The target is an anti-sigma factor antagonist from Paracoccus.

Target sequence: MELAATDDGETTLITLQETRIDAANATYFKDRMREVIADHGKPVLLDLCRVDFMDSSGLGALIAVLKGMPPGLTLTLCNATSNVQRVFKLTRMDSVFRILPSHKQDETG

Starting minibinder sequence: QSAIEFLEEAVNIISDDLPKEMSEDDRKKIVKGVKEKVKRKEELEKNGKIKEALDEYQELFEKLVYKYLKLN

Predicted structure:
Amino acid sequence: MELAATDDGETTLITLQETRIDAANATYFKDRMREVIADHGKPVLLDLCRVDFMDSSGLGALIAVLKGMPPGLTLTLCNATSNVQRVFKLTRMDSVFRILPSHKQDETG
Amino acid sequence: QSAIEFLEEAVNIISDDLPKEMSEDDRKKIVKGVKEKVKRKEELEKNGKIKEALDEYQELFEKLVYKYLKLN
């Protein structure tokens, strides 16, 4: 599981470098996220712009990451692709996750 | 994978990750509630009410996740 993590002073930006979160990598995704979050100790902005596919295992891992957030630290999602947004809508997780508005400058490509 | 199959798998994944320290009574209530919703979903599907079956599983999953997030 490739993660890029950078701090901007108040928030840790985590960008997933994988195009899929599925049964093959869901546990590793969860474990890596928890490790990075613990190391930085700041609210997290998770950038999902590269993720084109998420199955139920991937969603479960993301929910487990949310459950495991240290007290007082928030998890915010951004740039979910249309396929991932459909998963959130289907499962009503768009009411559970904090998701930034989808109206950002278009990503080409 | 169909929408209902996705939700079925998601319910199972969260149900299997319930904390060990949860009281046995609370665990039994959750498991009983899941079984009742599966039964209801099967009845709706059998009667061709696919949209209603989907609604039942969406409600089940959402409630399950909220309970899961509040547990230690």

The structures and binding effects described here may be plausible, but all are computed and none is measured.

## Round 1: F61→K

F61, on the binder's third helix, sits against target L59, I63, T91 and M93. Changing it to lysine is expected to reduce affinity sharply, and no reliable binding pose emerges. The likely cause is a charge placed in a largely hydrophobic patch. The starting design remains the baseline, the best design so far.

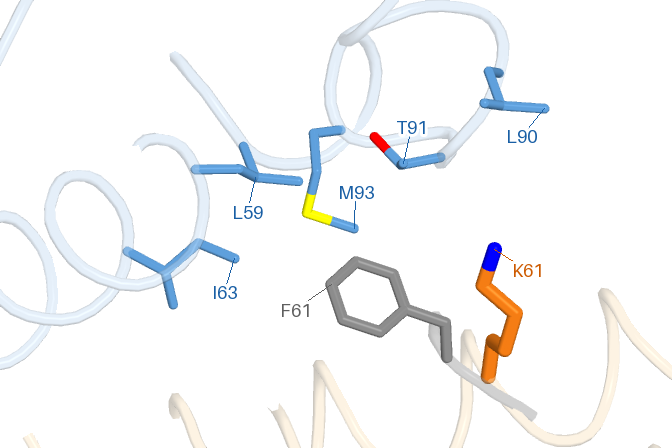
F61→K overlaid on the baseline pose, with the old side chain in gray, the new in orange, and target L59, I63, L90, T91 and M93 in blue. Here and below, any dashes link polar atoms that lie close in one sampled model; some don't hold up in repeat predictions, and the text doesn't count them.

## Round 2: E9→W

On the binder's first helix, E9 hydrogen-bonds to target S56. Tryptophan here is expected to reduce affinity greatly, so the baseline stands. The binder can no longer be placed with confidence, perhaps because the large ring has too little room.

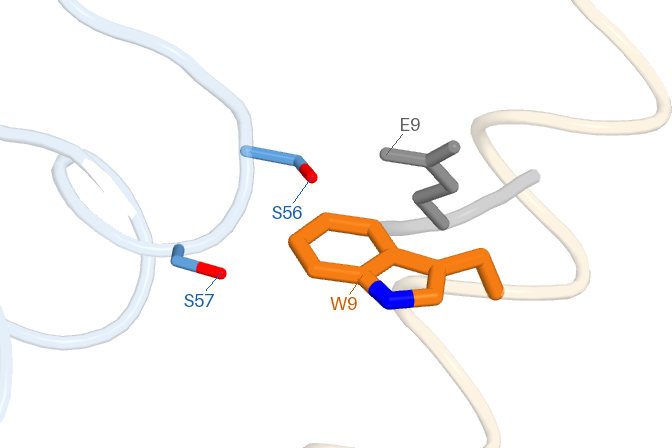
E9→W overlaid on the baseline pose, beside target S56 and S57.

## Round 3: E9→T

The same glutamate, partner to target S56, now becomes threonine. Predicted affinity is about unchanged, and the edit is not kept. T9 rests against S56, which gains a hydrogen bond from the backbone of binder F6. The glutamate's own bond appears replaceable.

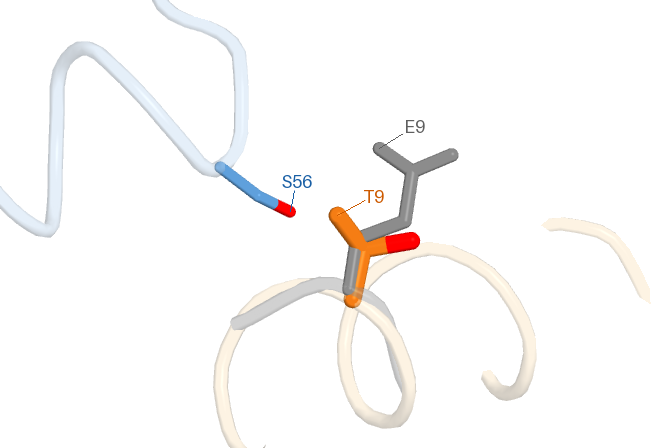
E9→T beside target S56.

## Round 4: E9→N and E62→L

Binder E9 bonds to target S56, while E62, on the third helix, forms a salt bridge with target R92 and a hydrogen bond with S95. Together the edits are expected to reduce affinity, and both are dropped.

N9 only grazes S56. L62 still touches R92 but makes neither polar contact, and binder Q58 stops packing against R92. Losing the salt bridge and the S95 bond is a plausible cause, though neither edit is tested alone.

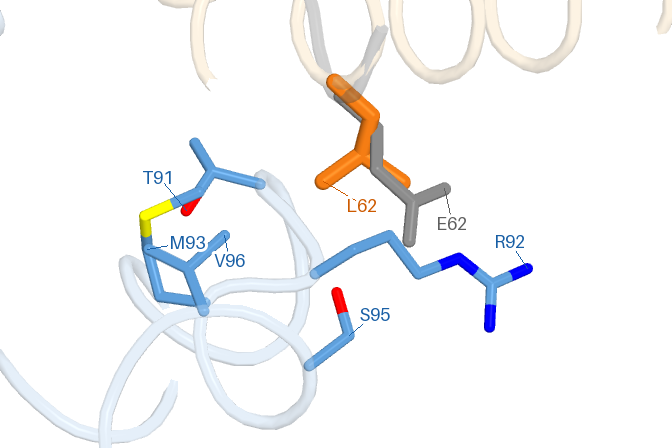
E62→L with target T91, R92, M93, S95 and V96.

## Round 5: D55→E and E59→D

Binder D55 and E59, both on the third helix, just brush target R92. Swapping their side chains is expected to leave affinity much the same, so the baseline holds. Both still brush R92 and remain negative, suggesting that exact length matters little here.

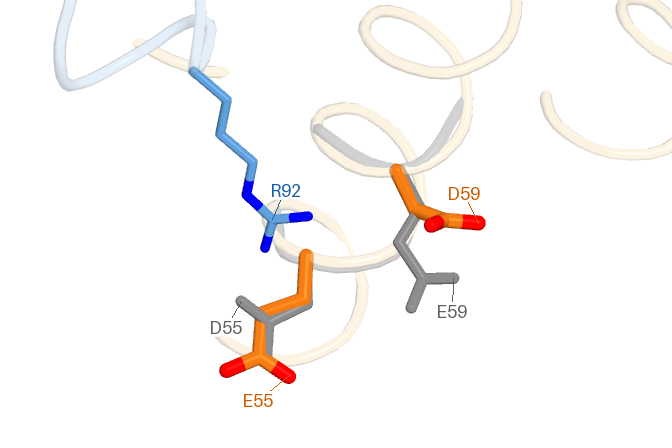
Binder edits D55→E and E59→D near target R92.

## Round 6: F6→H and F61→T

F6, on the binder's first helix, contacts target D55, S56, V87, L90 and T91, while binder F61 covers the patch around target I63 and M93. This pair of edits is expected to reduce affinity steeply and is discarded. No dependable pose remains, probably because two hydrophobic anchors become smaller and more polar at once.

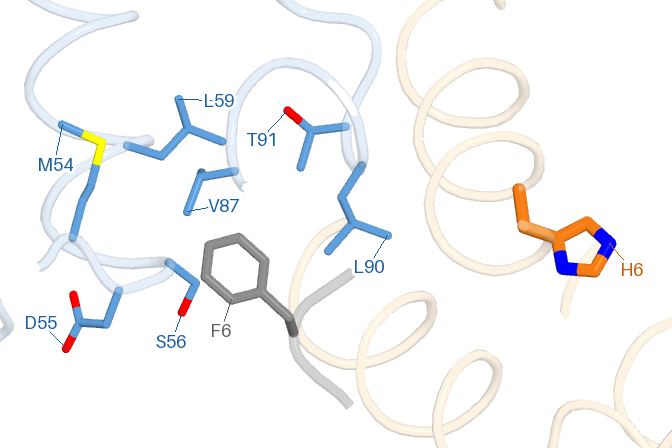
F6→H overlaid on the baseline pose, near target D55, S56, V87, L90 and T91.

## Round 7: I14→N and L71→H

The binder's first-helix I14 leans on target I63, and L71, in its terminal loop, makes a backbone hydrogen bond to target K67. The edits are expected to reduce affinity by a wide margin and are set aside. With the pose uncertain, one can only infer that a polar amide is a poor partner for I63. The histidine may also contribute.

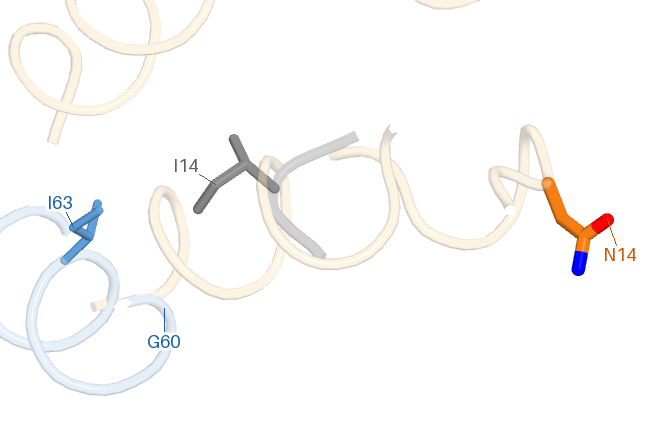
I14→N overlaid on the baseline pose, near target G60 and I63.

## Round 8: F6→L

Leucine replaces the binder ring that reaches from target D55 and S56 to V87, L90 and T91. This is expected to reduce affinity sharply, so F6 stays. L6 keeps the other contacts but loses L90. Hydrophobicity alone seems insufficient without the reach and flat face of phenylalanine.

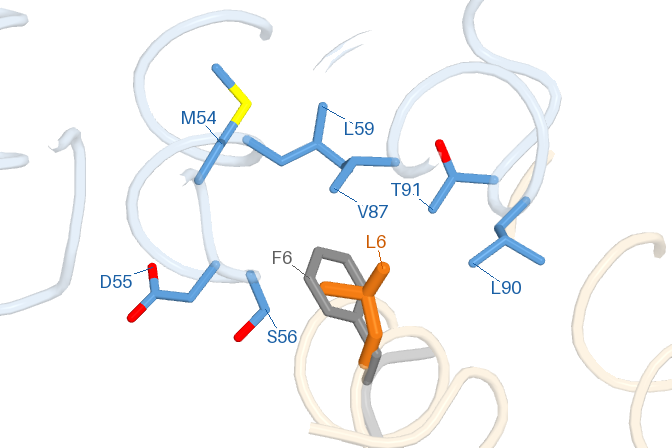
F6→L among target D55, S56, V87, L90 and T91.

## Round 9: E59→L

Binder E59 makes only glancing contact with target R92. A leucine in its place is expected to reduce affinity and is not adopted. L59 has no lasting contact with the target. Since aspartate is tolerated in round 5, a negative charge near R92 may help even without a salt bridge.

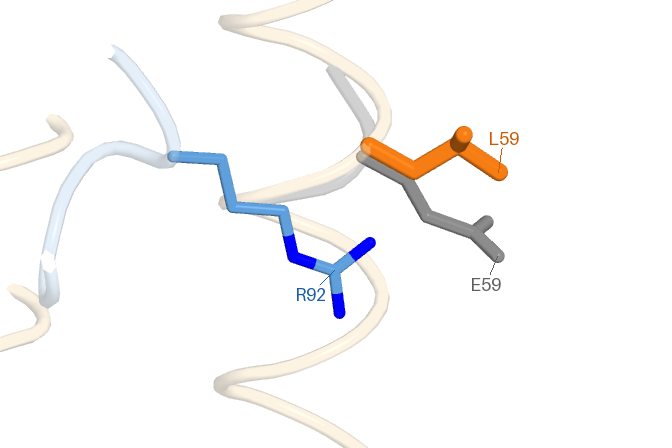
Binder edit E59→L near target R92.

## Round 10: F6→Y and E59→D

Binder F6, lodged between target S56, V87 and their neighbors, gains a hydroxyl, while E59, at the fringe of target R92, gets shorter. The combination is expected to reduce affinity greatly, leaving the baseline in place.

The binder shifts: Y6 lies against target G60, D59 loses touch with the target, and E9 loses its bond to target S56. Given round 5, tyrosine is the likelier cause, perhaps because its hydroxyl does not fit the original site.

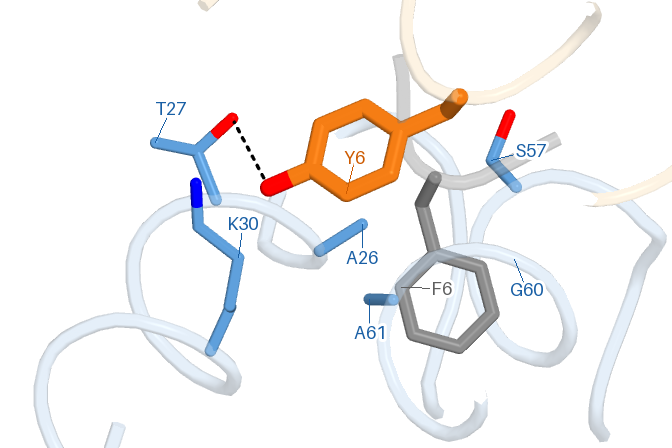
F6→Y with the old binder overlaid on the new pose, near target A26, T27, K30, S57, G60 and A61.

## Round 11: L7→Y and Q58→N

The binder's first-helix L7 touches target L90 and T91, and its third-helix Q58 hydrogen-bonds to target R92 and the L90 backbone. Editing both is expected to reduce affinity severely, and neither edit is kept. No trustworthy pose results. Tyrosine may crowd the site, or the shorter asparagine may fall short of its partners.

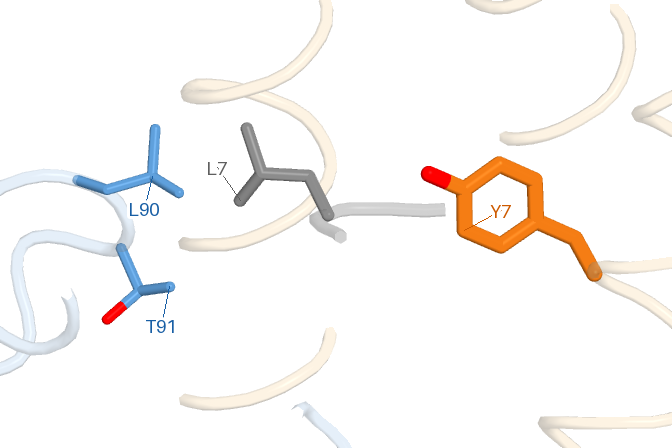
L7→Y overlaid on the baseline pose, beside target L90 and T91.

## Round 12: I14→K

This time binder I14, which rests on target I63, changes alone. Lysine is expected to reduce affinity sharply and is rejected. As with asparagine in round 7, the pose is uncertain, which suggests that I63 needs a nonpolar neighbor.

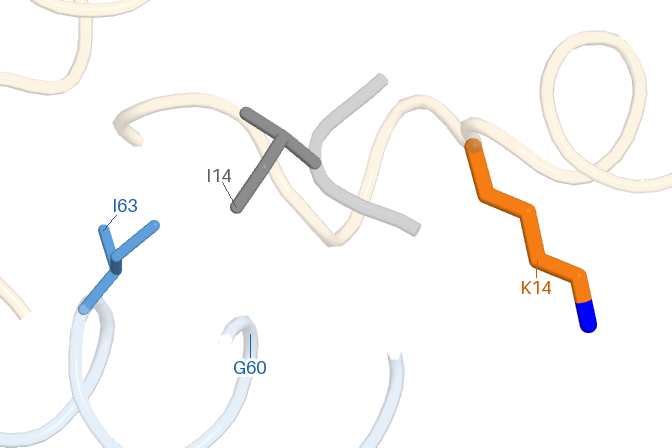
I14→K overlaid on the baseline pose, near target G60 and I63.

## Round 13: F6→K

Lysine takes the place of binder F6 against target V87, L90 and their neighbors. The edit is expected to reduce affinity greatly, so the baseline is still the starting design. No convincing pose is found, presumably because a flexible, charged chain cannot pack as the ring does.

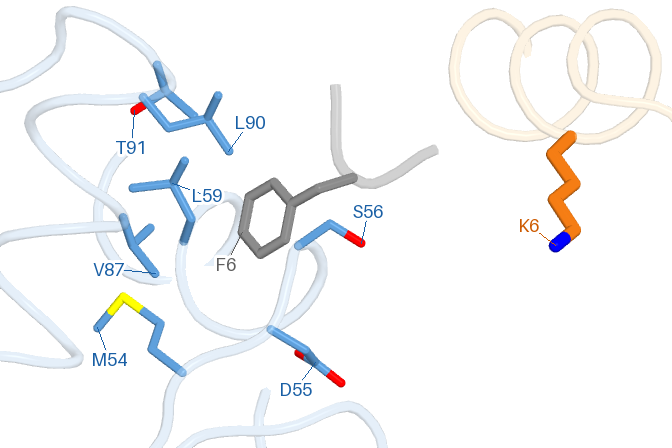
F6→K overlaid on the baseline pose, near target D55, S56, V87, L90 and T91.

## Round 14: E8→R

E8 sits on the binder's first helix without any stable target contact. Reversing its charge is expected to enhance affinity, and this variant becomes the baseline.

R8 makes no stable contact either, but binder Y66 gains a further hydrogen bond to target S95. Arginine might improve the charge balance of an acidic helix, though the contacts do not show how it would influence Y66.

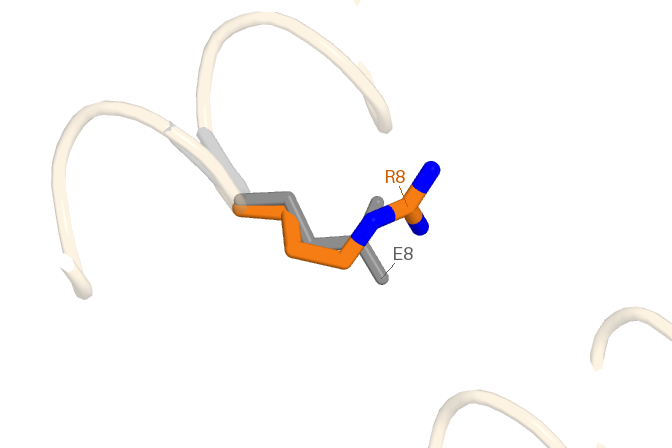
E8→R, with no target residue close enough to draw.

## Round 15: D25→E and E45→V

Both residues lie on the binder's second helix, and neither consistently touches the target. The pair is expected to enhance affinity and joins R8 in the baseline. E25 and V45 also stay off the interface, so contacts do not explain the gain, and neither edit can be credited alone.

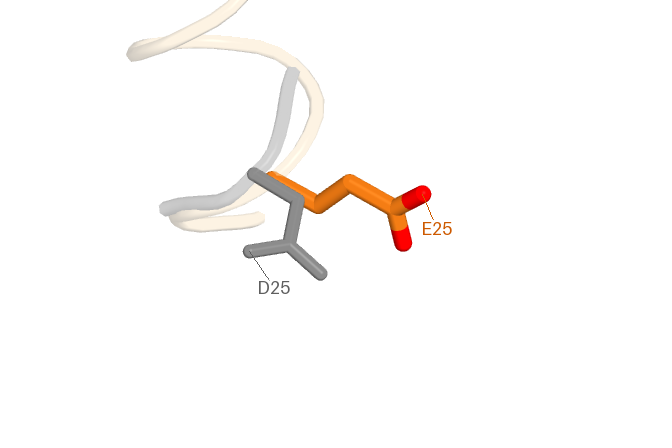
D25→E, with no target residue near enough to show.

## Round 16: A3→L and L71→V

Near the start of the binder, A3 touches target L90. In the current baseline, binder L71 only skims target K67. These edits are expected to reduce affinity and are not carried forward.

L3 still meets L90, and the V71 backbone bonds to K67. Despite some new contacts elsewhere, binder Y66 loses its added bond to target S95, and binder Y68 its backbone bond to K67. Those losses may outweigh the gains.

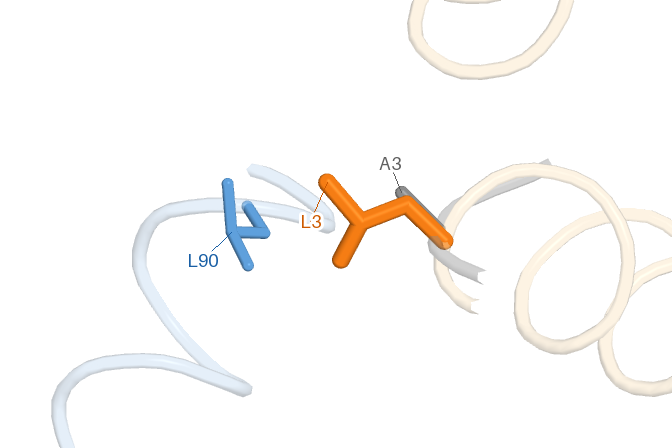
A3→L beside target L90.

## Round 17: E9→Y and L71→M

In this baseline, binder E9 and L71 make only faint contact with target S56 and K67, respectively. Replacing them is expected to reduce affinity steeply, so both stay.

Y9 hardly engages S56, the M71 backbone bonds to K67, and binder Y66 loses its added bond to target S95. These modest changes do not explain so large a drop, although round 2 also hints that position 9 suits bulky rings poorly.

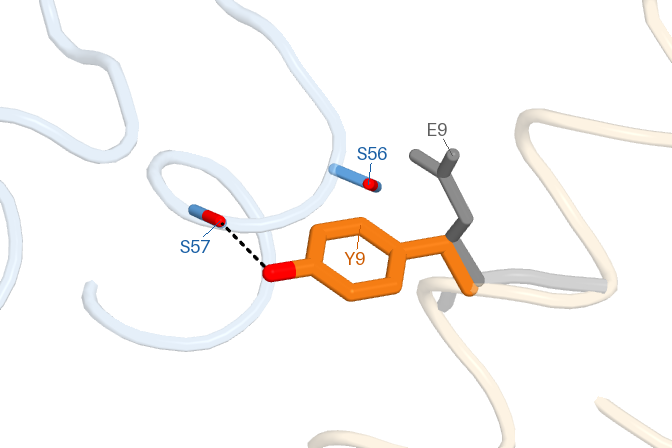
E9→Y beside target S56 and S57.

## Round 18: I14→V and Y68→L

Binder I14 and third-helix Y68 both touch target I63, and Y68 also lies along target K67, bonding to it through the backbone. Shrinking both is expected to reduce affinity, and the baseline holds.

V14 scarcely reaches I63, L68 retains only its packing with K67, and binder Y66 again loses its added bond. Thinner coverage of I63 is a likely reason.

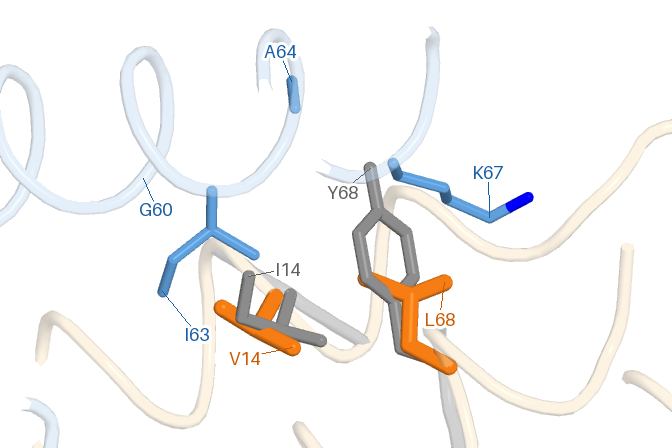
Y68→L and I14→V with target G60, I63, A64 and K67.

## Round 19: I13→M and Y68→R

The binder's first-helix I13 rests on target S56 and S57, while its Y68 spans target I63 and K67. The two edits are expected to reduce affinity sharply and are dropped.

M13 moves onto target G60. R68 keeps its K67 contacts but leaves I63 and brings two positive charges together. Binder I14 also loses I63, and Y66 its added bond. Repulsion and lost packing probably both contribute.

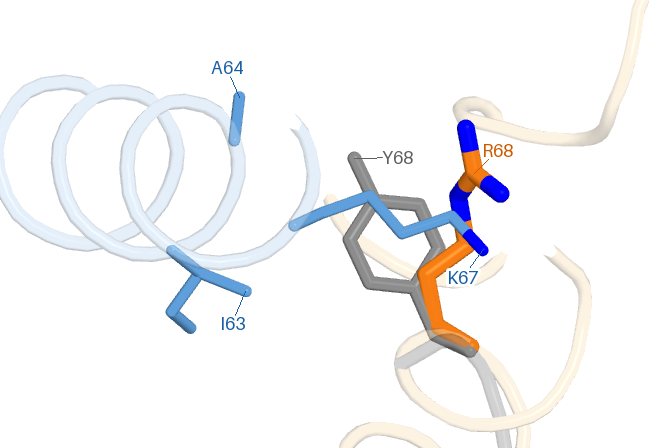
Y68→R with target I63, A64 and K67.

## What this target wants from a binder

The best design comes from round 15 and carries E8→R, D25→E and E45→V. Together, these edits are expected to enhance affinity greatly over the start, although none makes a steady target contact.

Final sequence: QSAIEFLREAVNIISDDLPKEMSEEDRKKIVKGVKEKVKRKEELVKNGKIKEALDEYQELFEKLVYKYLKLN

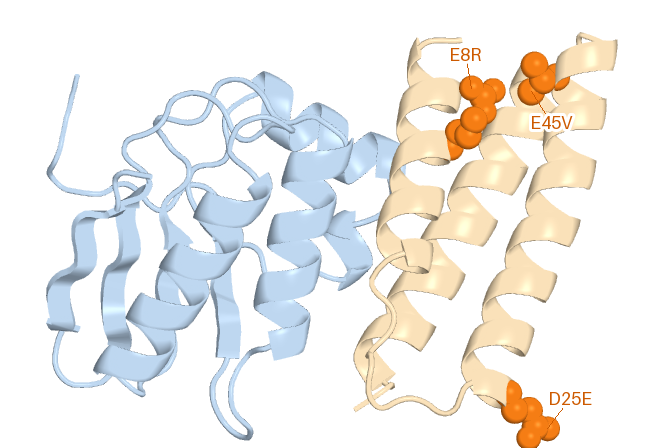
The final complex, with the target in pale blue, the binder in pale orange and the changed side chains as orange spheres.

The predictions favor a closely fitted hydrophobic core on the binder's first and third helices. That means phenylalanine at 6 against target V87 and L90, phenylalanine at 61 against target L59, I63 and M93, and isoleucine at 14 beside I63. Binder A3, L7, I13, V65 and L69 extend this nonpolar surface.

Around it, the favored design keeps Q58 and an acidic E62 facing target R92, with another acid nearby at binder position 59. Its Y66 meets target S95 and V96, and its Y68 meets target I63 and K67. Support here is less direct, since Y66 is never edited and positions 58, 62 and 68 change only in paired edits.

The predictions argue against charged or polar residues in the core, even close substitutes for F6, bulky rings at binder position 9, and probably positive charge beside target K67. They favor preserving this interface and exploring the binder positions outside it.